# Minibinder swaps on a nucleotidyltransferase

The target is a nucleotidyltransferase from Acidihalobacter prosperus, or possibly one domain of it.

Target sequence: MLEEGVHDFAMAKHKASQRLRVVGRRHLPSNREIEAAMQDHRRLFFDEEDRAALHELRERALQAMQLLEGFQPRLVGAALNGTAGLGSRAVLHVFAEAVEDVIFVLMDRRISYRESERVLREGRMARAYPALLLRLGDEEVEVVVFPSDGLRRAPPSPVDGRPMRRADMAELRRLMASGGVPA

The 73-residue binder starts as: MRPEPLTDEEFEERFGPNSDVIYIHYRNGNEPENAAMIEGFDPPERALLRAFLEEQERLFFERLAAHQARKAA

Backbone model:
Amino acid sequence: MLEEGVHDFAMAKHKASQRLRVVGRRHLPSNREIEAAMQDHRRLFFDEEDRAALHELRERALQAMQLLEGFQPRLVGAALNGTAGLGSRAVLHVFAEAVEDVIFVLMDRRISYRESERVLREGRMARAYPALLLRLGDEEVEVVVFPSDGLRRAPPSPVDGRPMRRADMAELRRLMASGGVPA
Amino acid sequence: MRPEPLTDEEFEERFGPNSDVIYIHYRNGNEPENAAMIEGFDPPERALLRAFLEEQERLFFERLAAHQARKAA
Repeated sequence: MLEEGVHDFAMAKHKASQRLRVVGRRHLPSNREIEAAMQDHRRLFFDEEDRAALHELRERALQAMQLLEGFQPRLVGAALNGTAGLGSRAVLHVFAEAVEDVIFVLMDRRISYRESERVLREGRMARAYPALLLRLGDEEVEVVVFPSDGLRRAPPSPVDGRPMRRADMAELRRLMASGGVPA
Repeated sequence: MRPEPLTDEEFEERFGPNSDVIYIHYRNGNEPENAAMIEGFDPPERALLRAFLEEQERLFFERLAAHQARKAA
């Protein structure tokens, strides 16, 4: 969970709404140095789990891109940027004349999926795009479907408003071979 | 009376940039959910929306059947 948690926060029904993780637990003031050492250990352990989770997400993303190679798949978001952690999902952009074309490929390959939508900002306005949530192994990959001409214009990033960075399969493979290339 | 379904272009012009996903919500919804979605529009637009969505559903199943027939051959 390394993203700012605002762009597609689809787990409002879990704990803590706007809030809330268990961040801010009460300190044990009598053992401050011990507490600091325990926090450092937890950070190292979480970093290792985060790296493993990121790798798994990227492998599932690559699998989905291979399944959907006829739709010029692109990886975006936290799995591309290296900020994905446990519980994150990979997000792909694909480009098709109709969402049905993508659905039929998934049906042919017997991929479990559900239909949804993804809202993205375009200037002052928001636009909803069809999305397919693929189940691949224990992970979920979100596939956002754009019109065929959408490849030339990336929507604004929810993080900074600049066009979203999009990576193709070759870029993702290179990224995975180098162990997560620095941003 | 059911009006003639709008074309894709007329529908997008009339119902705006979210037109791409209105059909997805319709196809995923049950009858009460679809009725509630349609009731969220002004009355003149409800008949147009319903006609369009029913036509899109018909076309989807035609495409699916054609796709399945092609695979079976």

The target's site comprises a helical face running from Val99 to Asp108, the loop residues Glu97 and Ala98, and strands carrying Glu115, Glu117 and Arg127 through Pro130. All structures and binding effects here are inferred by computation, not observed.

Each mutant is compared with its parent, the best design up to that point. From here on, residues belong to the binder unless attributed to the target.

## Helix 2 and the target's strands

The first mutant is Asp20Asn, in helix 2. The starting design cannot be placed reliably on the target, so Asp20 has no known partners. The swap is expected to help, and the mutant becomes the parent. Asn20 only grazes target Ala128 and Pro130, so the benefit may come from removing a negative charge near an acidic site.

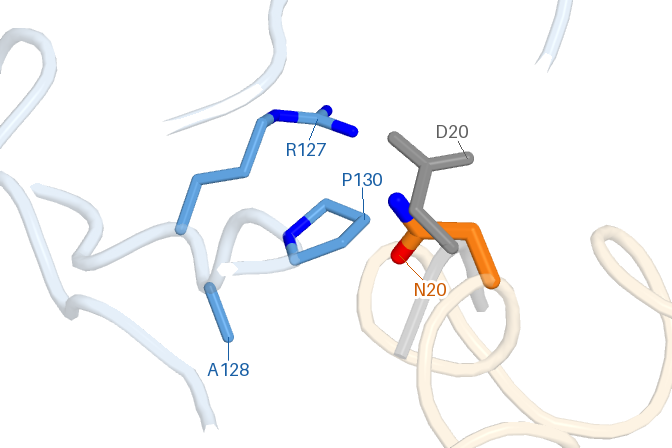
Asp20Asn near target Arg127, Ala128 and Pro130, with the old side chain gray, the new one orange and target residues blue. These views use one predicted model apiece and draw its polar contacts as dashes; the discussion ignores those that don't recur across predictions.

His25Arg replaces a histidine that just brushes target Glu117. It is expected to make little difference, and the parent stays. Arg25 does form a salt bridge with that glutamate, but the cost of shedding water and immobilizing a long side chain may cancel the gain.

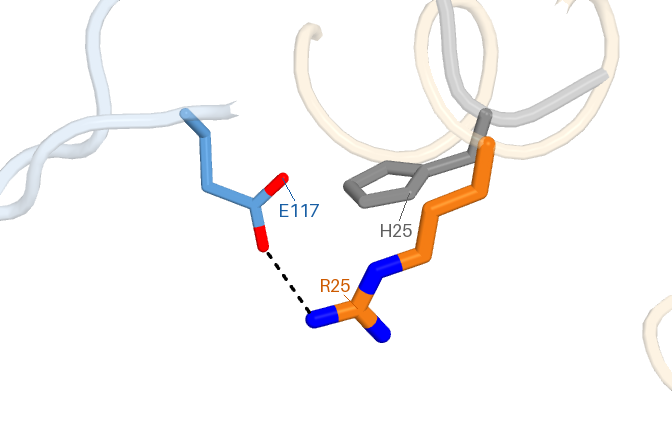
His25Arg beside target Glu117.

## Helix 4 and the target's helical face

His67 rests against target Phe104 and Asp108 and hydrogen-bonds to the latter. His67Asp is expected to hurt badly and is dropped. The mutant has no dependable binding position, probably because it gives up the ring's packing and sets one carboxylate against another.

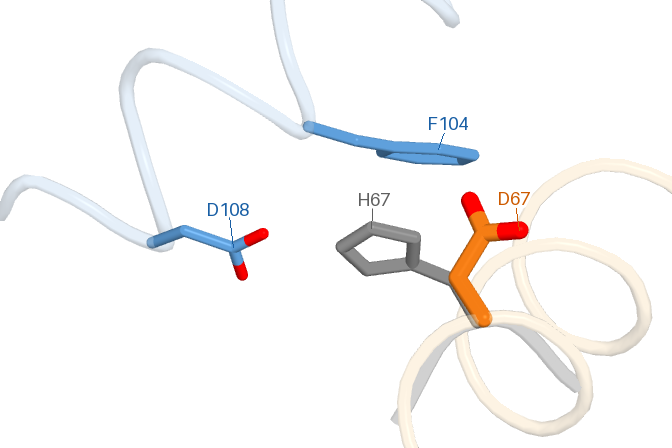
His67Asp overlaid on the parent's pose, with target Phe104 and Asp108.

Phe60Met changes a ring lying against target Glu100 and Phe104. Binding is expected to stay about level, so phenylalanine remains. Met60 keeps only the Glu100 contact, while Asn28 gains a hydrogen bond to target Glu115 and Arg63 meets target Ala98. These additions may offset the lost aromatic packing.

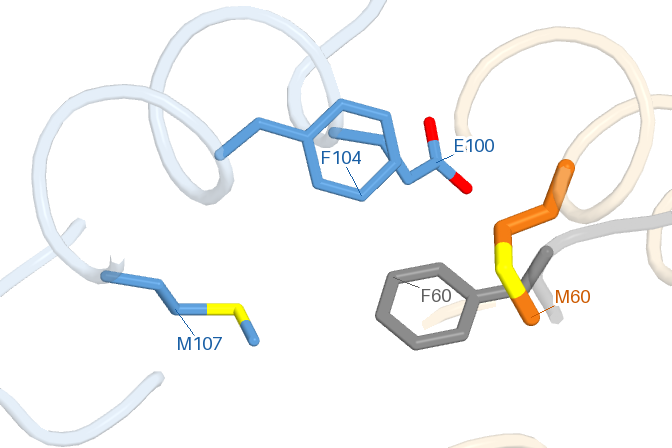
Phe60Met with target Glu100, Phe104 and Met107.

Gln56Arg alters a helix 4 residue with no lasting target contact. This swap is expected to help greatly and is carried forward. Arg56 forms a salt bridge with target Glu100, plausibly because it adds both reach and a complementary charge. Elsewhere, Pro17 settles against target Arg127 and makes a backbone hydrogen bond with target Ala128, replacing one from Asn18.

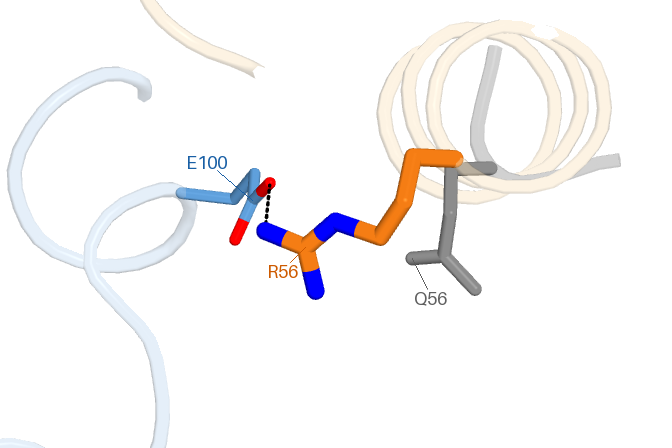
Gln56Arg beside target Glu100.

## Across the strands and the helical face

Val21, in helix 2, nestles among target Glu117, Ala128, Tyr129 and Pro130. Val21Ala is expected to hurt severely, and valine stays. The binder no longer docks convincingly, which suggests that alanine is too small to fill this patch.

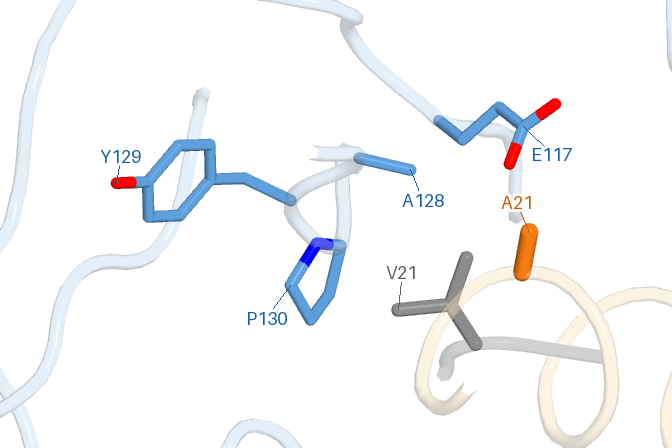
Val21Ala among target Glu117, Ala128, Tyr129 and Pro130.

The next mutant is Glu12Asp/Val21Ala/Ile24Leu/Ala47Glu. In the parent, Glu12 of helix 1 pairs with target Arg127, Val21 fills its patch, Ile24 leans on target Glu115 and Pro130, and Ala47 is free of the target. The set is expected to hurt heavily and is discarded. Its placement is uncertain. Val21Ala does as much alone, so the result says little about the other swaps.

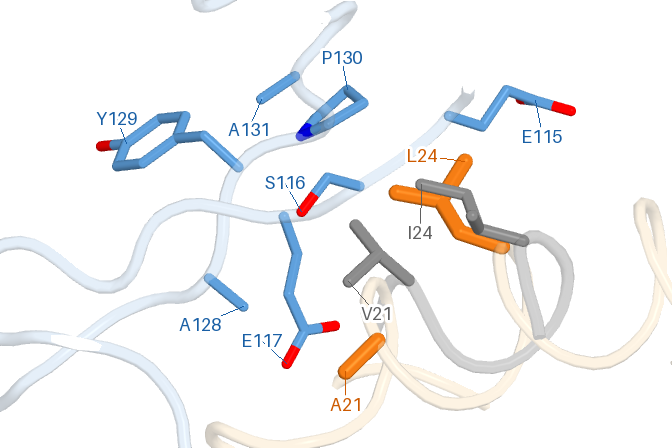
Val21Ala and Ile24Leu overlaid on the parent's pose, with target Glu115 to Glu117 and Ala128 to Ala131.

Glu12His/Asn28Gln/Phe60Trp/Arg63Met spans both surfaces. Glu12 bridges to target Arg127, and Asn28 hydrogen-bonds to target Glu115. Phe60 and Arg63 both touch target Phe104 and Glu100, the arginine through a salt bridge to the latter. These swaps are expected to hurt a great deal and are not kept. No reliable pose emerges. Lost charge pairing and the bulk of tryptophan are both plausible causes, but cannot be separated.

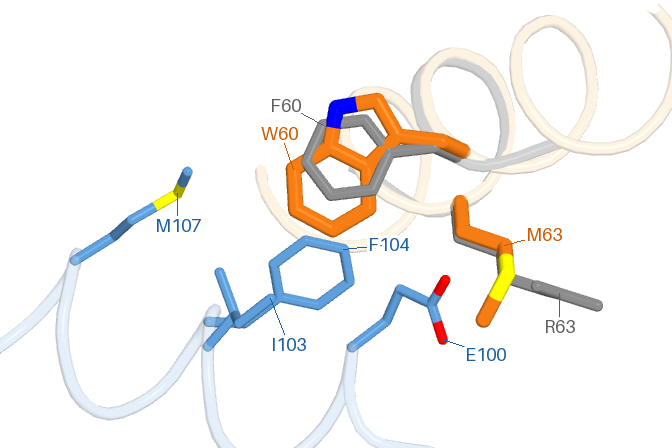
Phe60Trp and Arg63Met overlaid on the parent's pose, with target Glu100, Ile103, Phe104 and Met107.

## Helix 2 and its neighbors

Asn20Gln/Ile24Leu/His25Arg/Glu57Asp comes next. In this parent, Asn20 hydrogen-bonds to the backbone of target Ala128, Ile24 touches target Glu115 and Pro130, His25 hydrogen-bonds to target Glu117, and Glu57 has no steady partner. The combination is expected to help and becomes the parent.

Gln20 now lies against target Ala98 and Val99 and hydrogen-bonds to the Val99 backbone. Leu24 keeps the same neighbors, Arg25 forms a salt bridge with target Glu117, and Asp57 stays free. Gly16 and Asn18 gain hydrogen bonds to target Arg127 and Ala128, respectively, while Pro17's contacts and a bridge from Arg27 to target Glu100 disappear. Glutamine's longer reach is an appealing explanation, though this mutant does not isolate it.

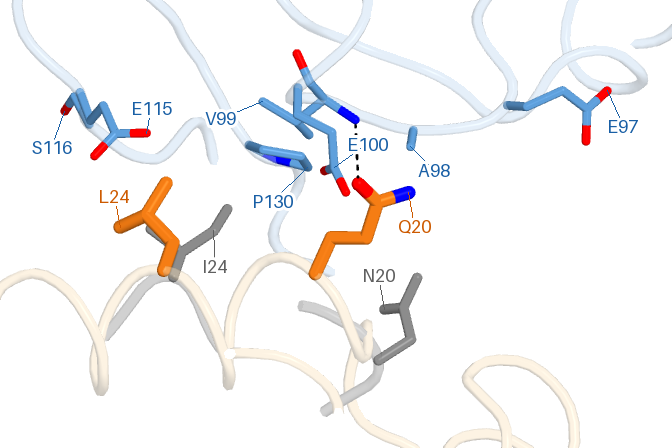
Asn20Gln and Ile24Leu, with the parent overlaid on the new pose, near target Glu97 to Glu100, Glu115 and Pro130.

Glu12Lys/Asn18His/Leu24Tyr/Arg27Ala changes the salt bridges from Glu12 to target Arg127 and from Arg27 to target Glu115, loop residue Asn18's bond to the target Ala128 backbone, and Leu24's packing. It is expected to hurt sharply, so the parent stands. The binder shifts: Lys12 and His18 disengage, Ala27 hardly reaches target Glu115, and Tyr24 lies along target Glu115 to Glu117. Gly16 and Gln20 also lose their hydrogen bonds. The loss of so many polar links probably outweighs the tyrosine's packing.

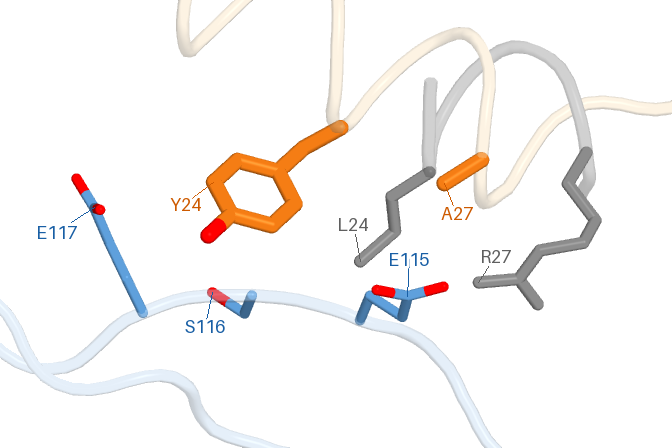
Leu24Tyr and Arg27Ala, with the parent overlaid on the new pose, beside target Glu115, Ser116 and Glu117.

## Outer positions and charge pairs

Ala47Glu, now tried alone, changes a helix 4 residue with no steady target contact. It is expected to leave binding much the same and is not adopted. Glu47 is equally unengaged, presumably too distant for its charge to matter.

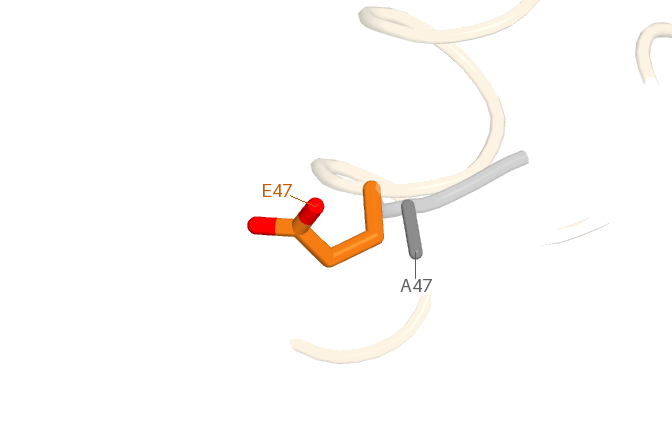
Ala47Glu, with no target residue close enough to draw.

In Glu12Asn/Asn18Ser/Arg27Val/Phe60Tyr, the outgoing residues contact target Arg127, Ala128, Glu115 and Glu100, respectively. The mutant is expected to hurt substantially and is set aside. Asn12 and Ser18 merely skim their partners and Val27 loses contact, although Tyr60 reaches both target Glu100 and Phe104. Gly16, Gln20 and Arg25 lose contacts too. The broken salt bridges are likely culprits, though no swap can be blamed individually.

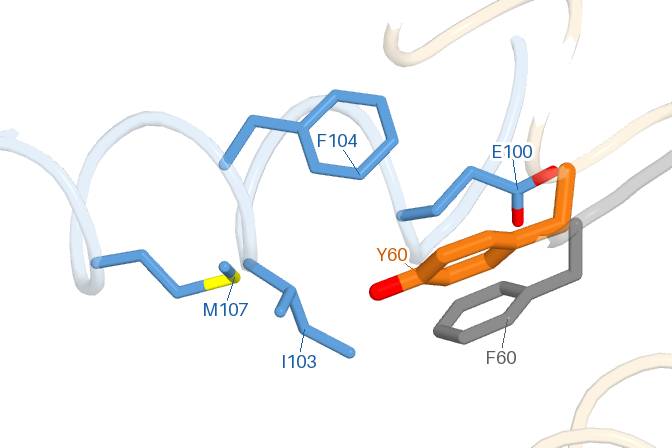
Phe60Tyr with target Glu100, Ile103, Phe104 and Met107.

Arg27Gln changes only the helix 2 arginine that pairs with target Glu115. It is expected to hurt markedly, and arginine is retained. Gln27 makes glancing contact with target Ile103 and Glu115. Tyr23 gains contact with target Glu100, but Gly16 and Asn28 lose hydrogen bonds and Arg25 loses packing. Arginine's charge and reach seem to steady this whole stretch, which could also help explain the alanine and valine mutants.

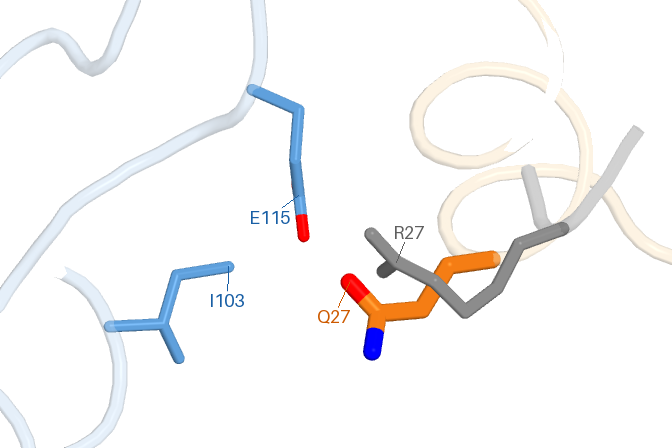
Arg27Gln near target Ile103 and Glu115.

Gly16Arg/Leu24Lys/Arg27Lys/Arg63Asp involves Gly16, whose backbone bonds to target Arg127; Leu24, against target Glu115 and Pro130; Arg27, paired with target Glu115; and Arg63, which touches target Phe104 and bridges to target Glu100 and Asp101. The set is expected to hurt badly and is dropped. The complex cannot be modelled with confidence. Asp63 would face acids and Arg16 would approach another arginine, so repulsion is plausible, but lysine at 27 cannot be judged separately.

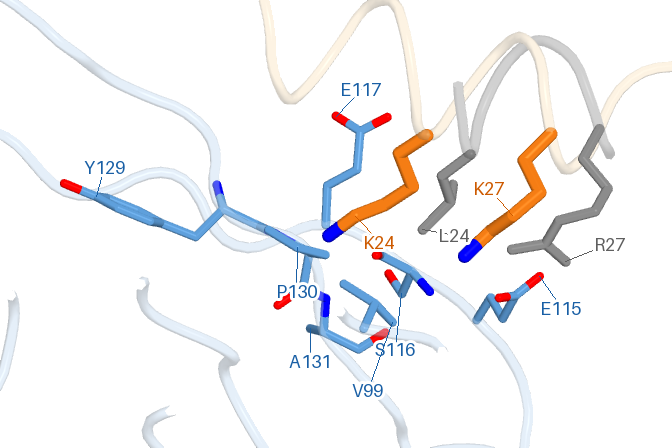
Leu24Lys and Arg27Lys overlaid on the parent's pose, with target Val99, Glu115 to Glu117 and Tyr129 to Ala131.

In Glu33Thr/Pro44Asp/Glu55Asn/Phe60Tyr, Glu33 of helix 3 and Pro44 and Glu55 of helix 4 lack steady partners, while Phe60 touches target Glu100. Together the swaps are expected to help, giving a new parent. Tyr60 adds contact with target Phe104, and the others remain unengaged. Leu24 moves from target Glu115 to Val99, and Arg25 loses its packing against target Glu117. Tyrosine may contribute, but it also appears in an unfavorable mutant, and the remote swaps could affect the fold or overall charge.

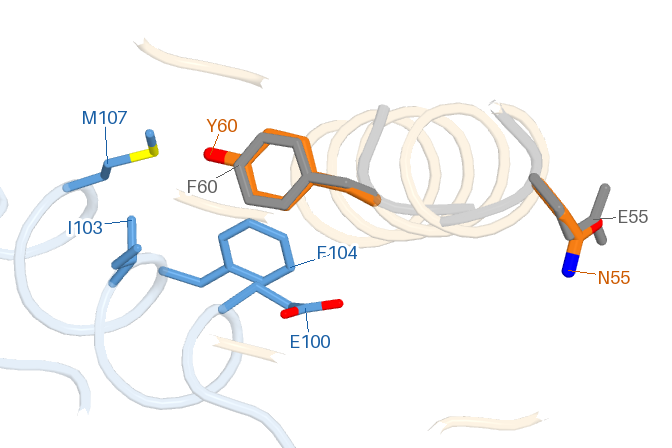
Phe60Tyr and Glu55Asn, with target Glu100, Ile103, Phe104 and Met107.

## The target's loop, strand patch and helix

Gln20 hydrogen-bonds to the backbone of target Glu97 and Val99 and lies against target Ala98 and Val99. Gln20Ile is expected to hurt considerably and is not kept. Ile20 rests on target Pro130 instead, Gly16 loses its hydrogen bond, and Leu24 leaves target Val99. An uncharged amide probably suits this position because it can bond to exposed backbone, which isoleucine's side chain cannot.

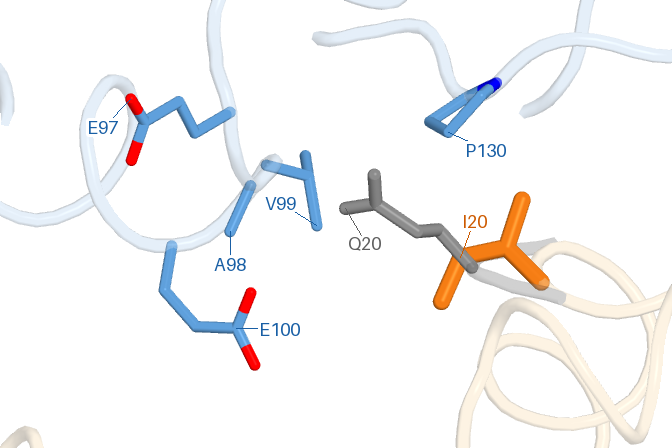
Gln20Ile near target Glu97 to Glu100 and Pro130.

Val21Asp returns to the valine seated among target Glu117, Ala128, Tyr129 and Pro130. It is expected to hurt greatly, and the parent holds. Asp21 still touches target Ala128 and Tyr129 but brings its charge close to target Glu117. Asn18 loses its hydrogen bond, while Asn28 gains packing against target Glu115. Taken with the alanine result, this suggests the patch needs nonpolar bulk.

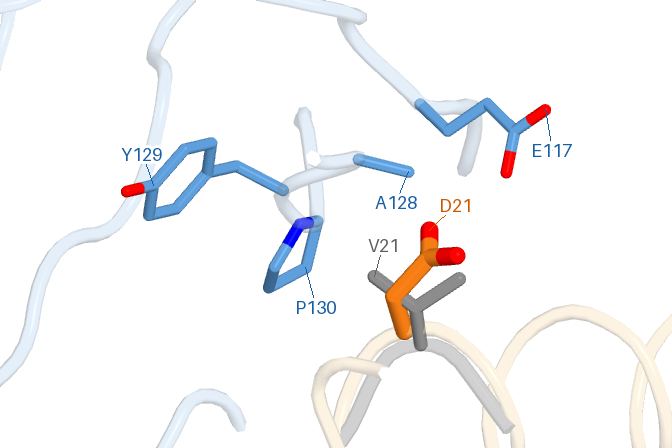
Val21Asp among target Glu117, Ala128, Tyr129 and Pro130.

His67Ile replaces the ring that touches target Phe104 and hydrogen-bonds to target Asp108. It is expected to hurt severely and is discarded. Ile67 retains only the Phe104 contact. Tyr23 meets target Glu100 and Arg63 bridges to target Asp101, but Gln20, Leu24 and Arg63 lose packing, and Lys71 nears the like charge of target Arg110. Histidine probably fits because it both packs and donates a hydrogen bond, a combination neither isoleucine nor aspartate offers.

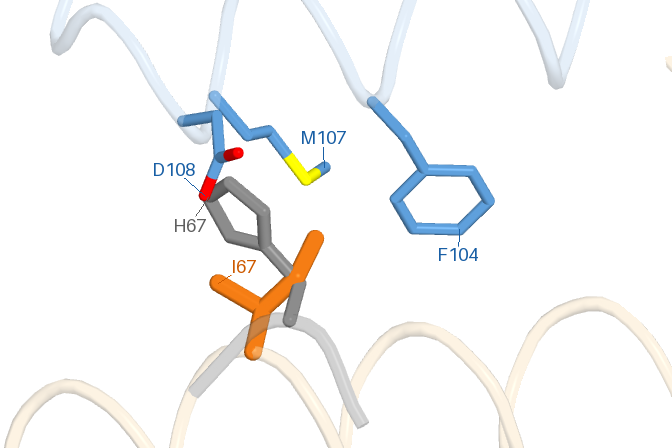
His67Ile, with the parent overlaid on the new pose, beside target Phe104, Met107 and Asp108.

## What the target wants

The best design carries Asp20Gln/Ile24Leu/His25Arg/Glu33Thr/Pro44Asp/Glu55Asn/Gln56Arg/Glu57Asp/Phe60Tyr. It is expected to bind far better than the start, and its interface is modelled with confidence.

Final sequence: MRPEPLTDEEFEERFGPNSQVIYLRYRNGNEPTNAAMIEGFDPDERALLRAFLENRDRLYFERLAAHQARKAA

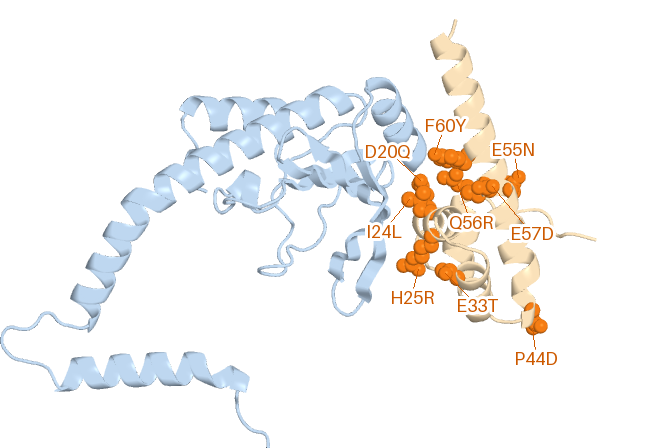
The final complex, with the target pale blue, the binder pale orange and side chains that differ from the start as orange spheres.

Along the target's strands and loop, the predictions favor a nonpolar valine at 21, a neutral amide at 20 for the target's backbone, and Arg27 for target Glu115. Glu12, Gly16 and Asn18 hold target Arg127 and Ala128, Leu24 covers target Val99, and Asn28 bonds to target Glu115, though none is varied alone. Arg25 pairs with target Glu117 but shows no benefit by itself.

On the helical face, they favor Arg56 for target Glu100, the largest single gain, and His67 for target Phe104 and Asp108. Tyr60, Arg63 and Leu64 surround target Phe104, while Arg63 and Lys71 bridge to target Glu100 and Asp108, respectively. Position 60 also tolerates phenylalanine or methionine.

The predictions argue against acids at 20, 21 or 67, shrinking Val21, removing the charge at 27, and trading the hydrogen-bonding side chains at 20 or 67 for purely hydrophobic ones.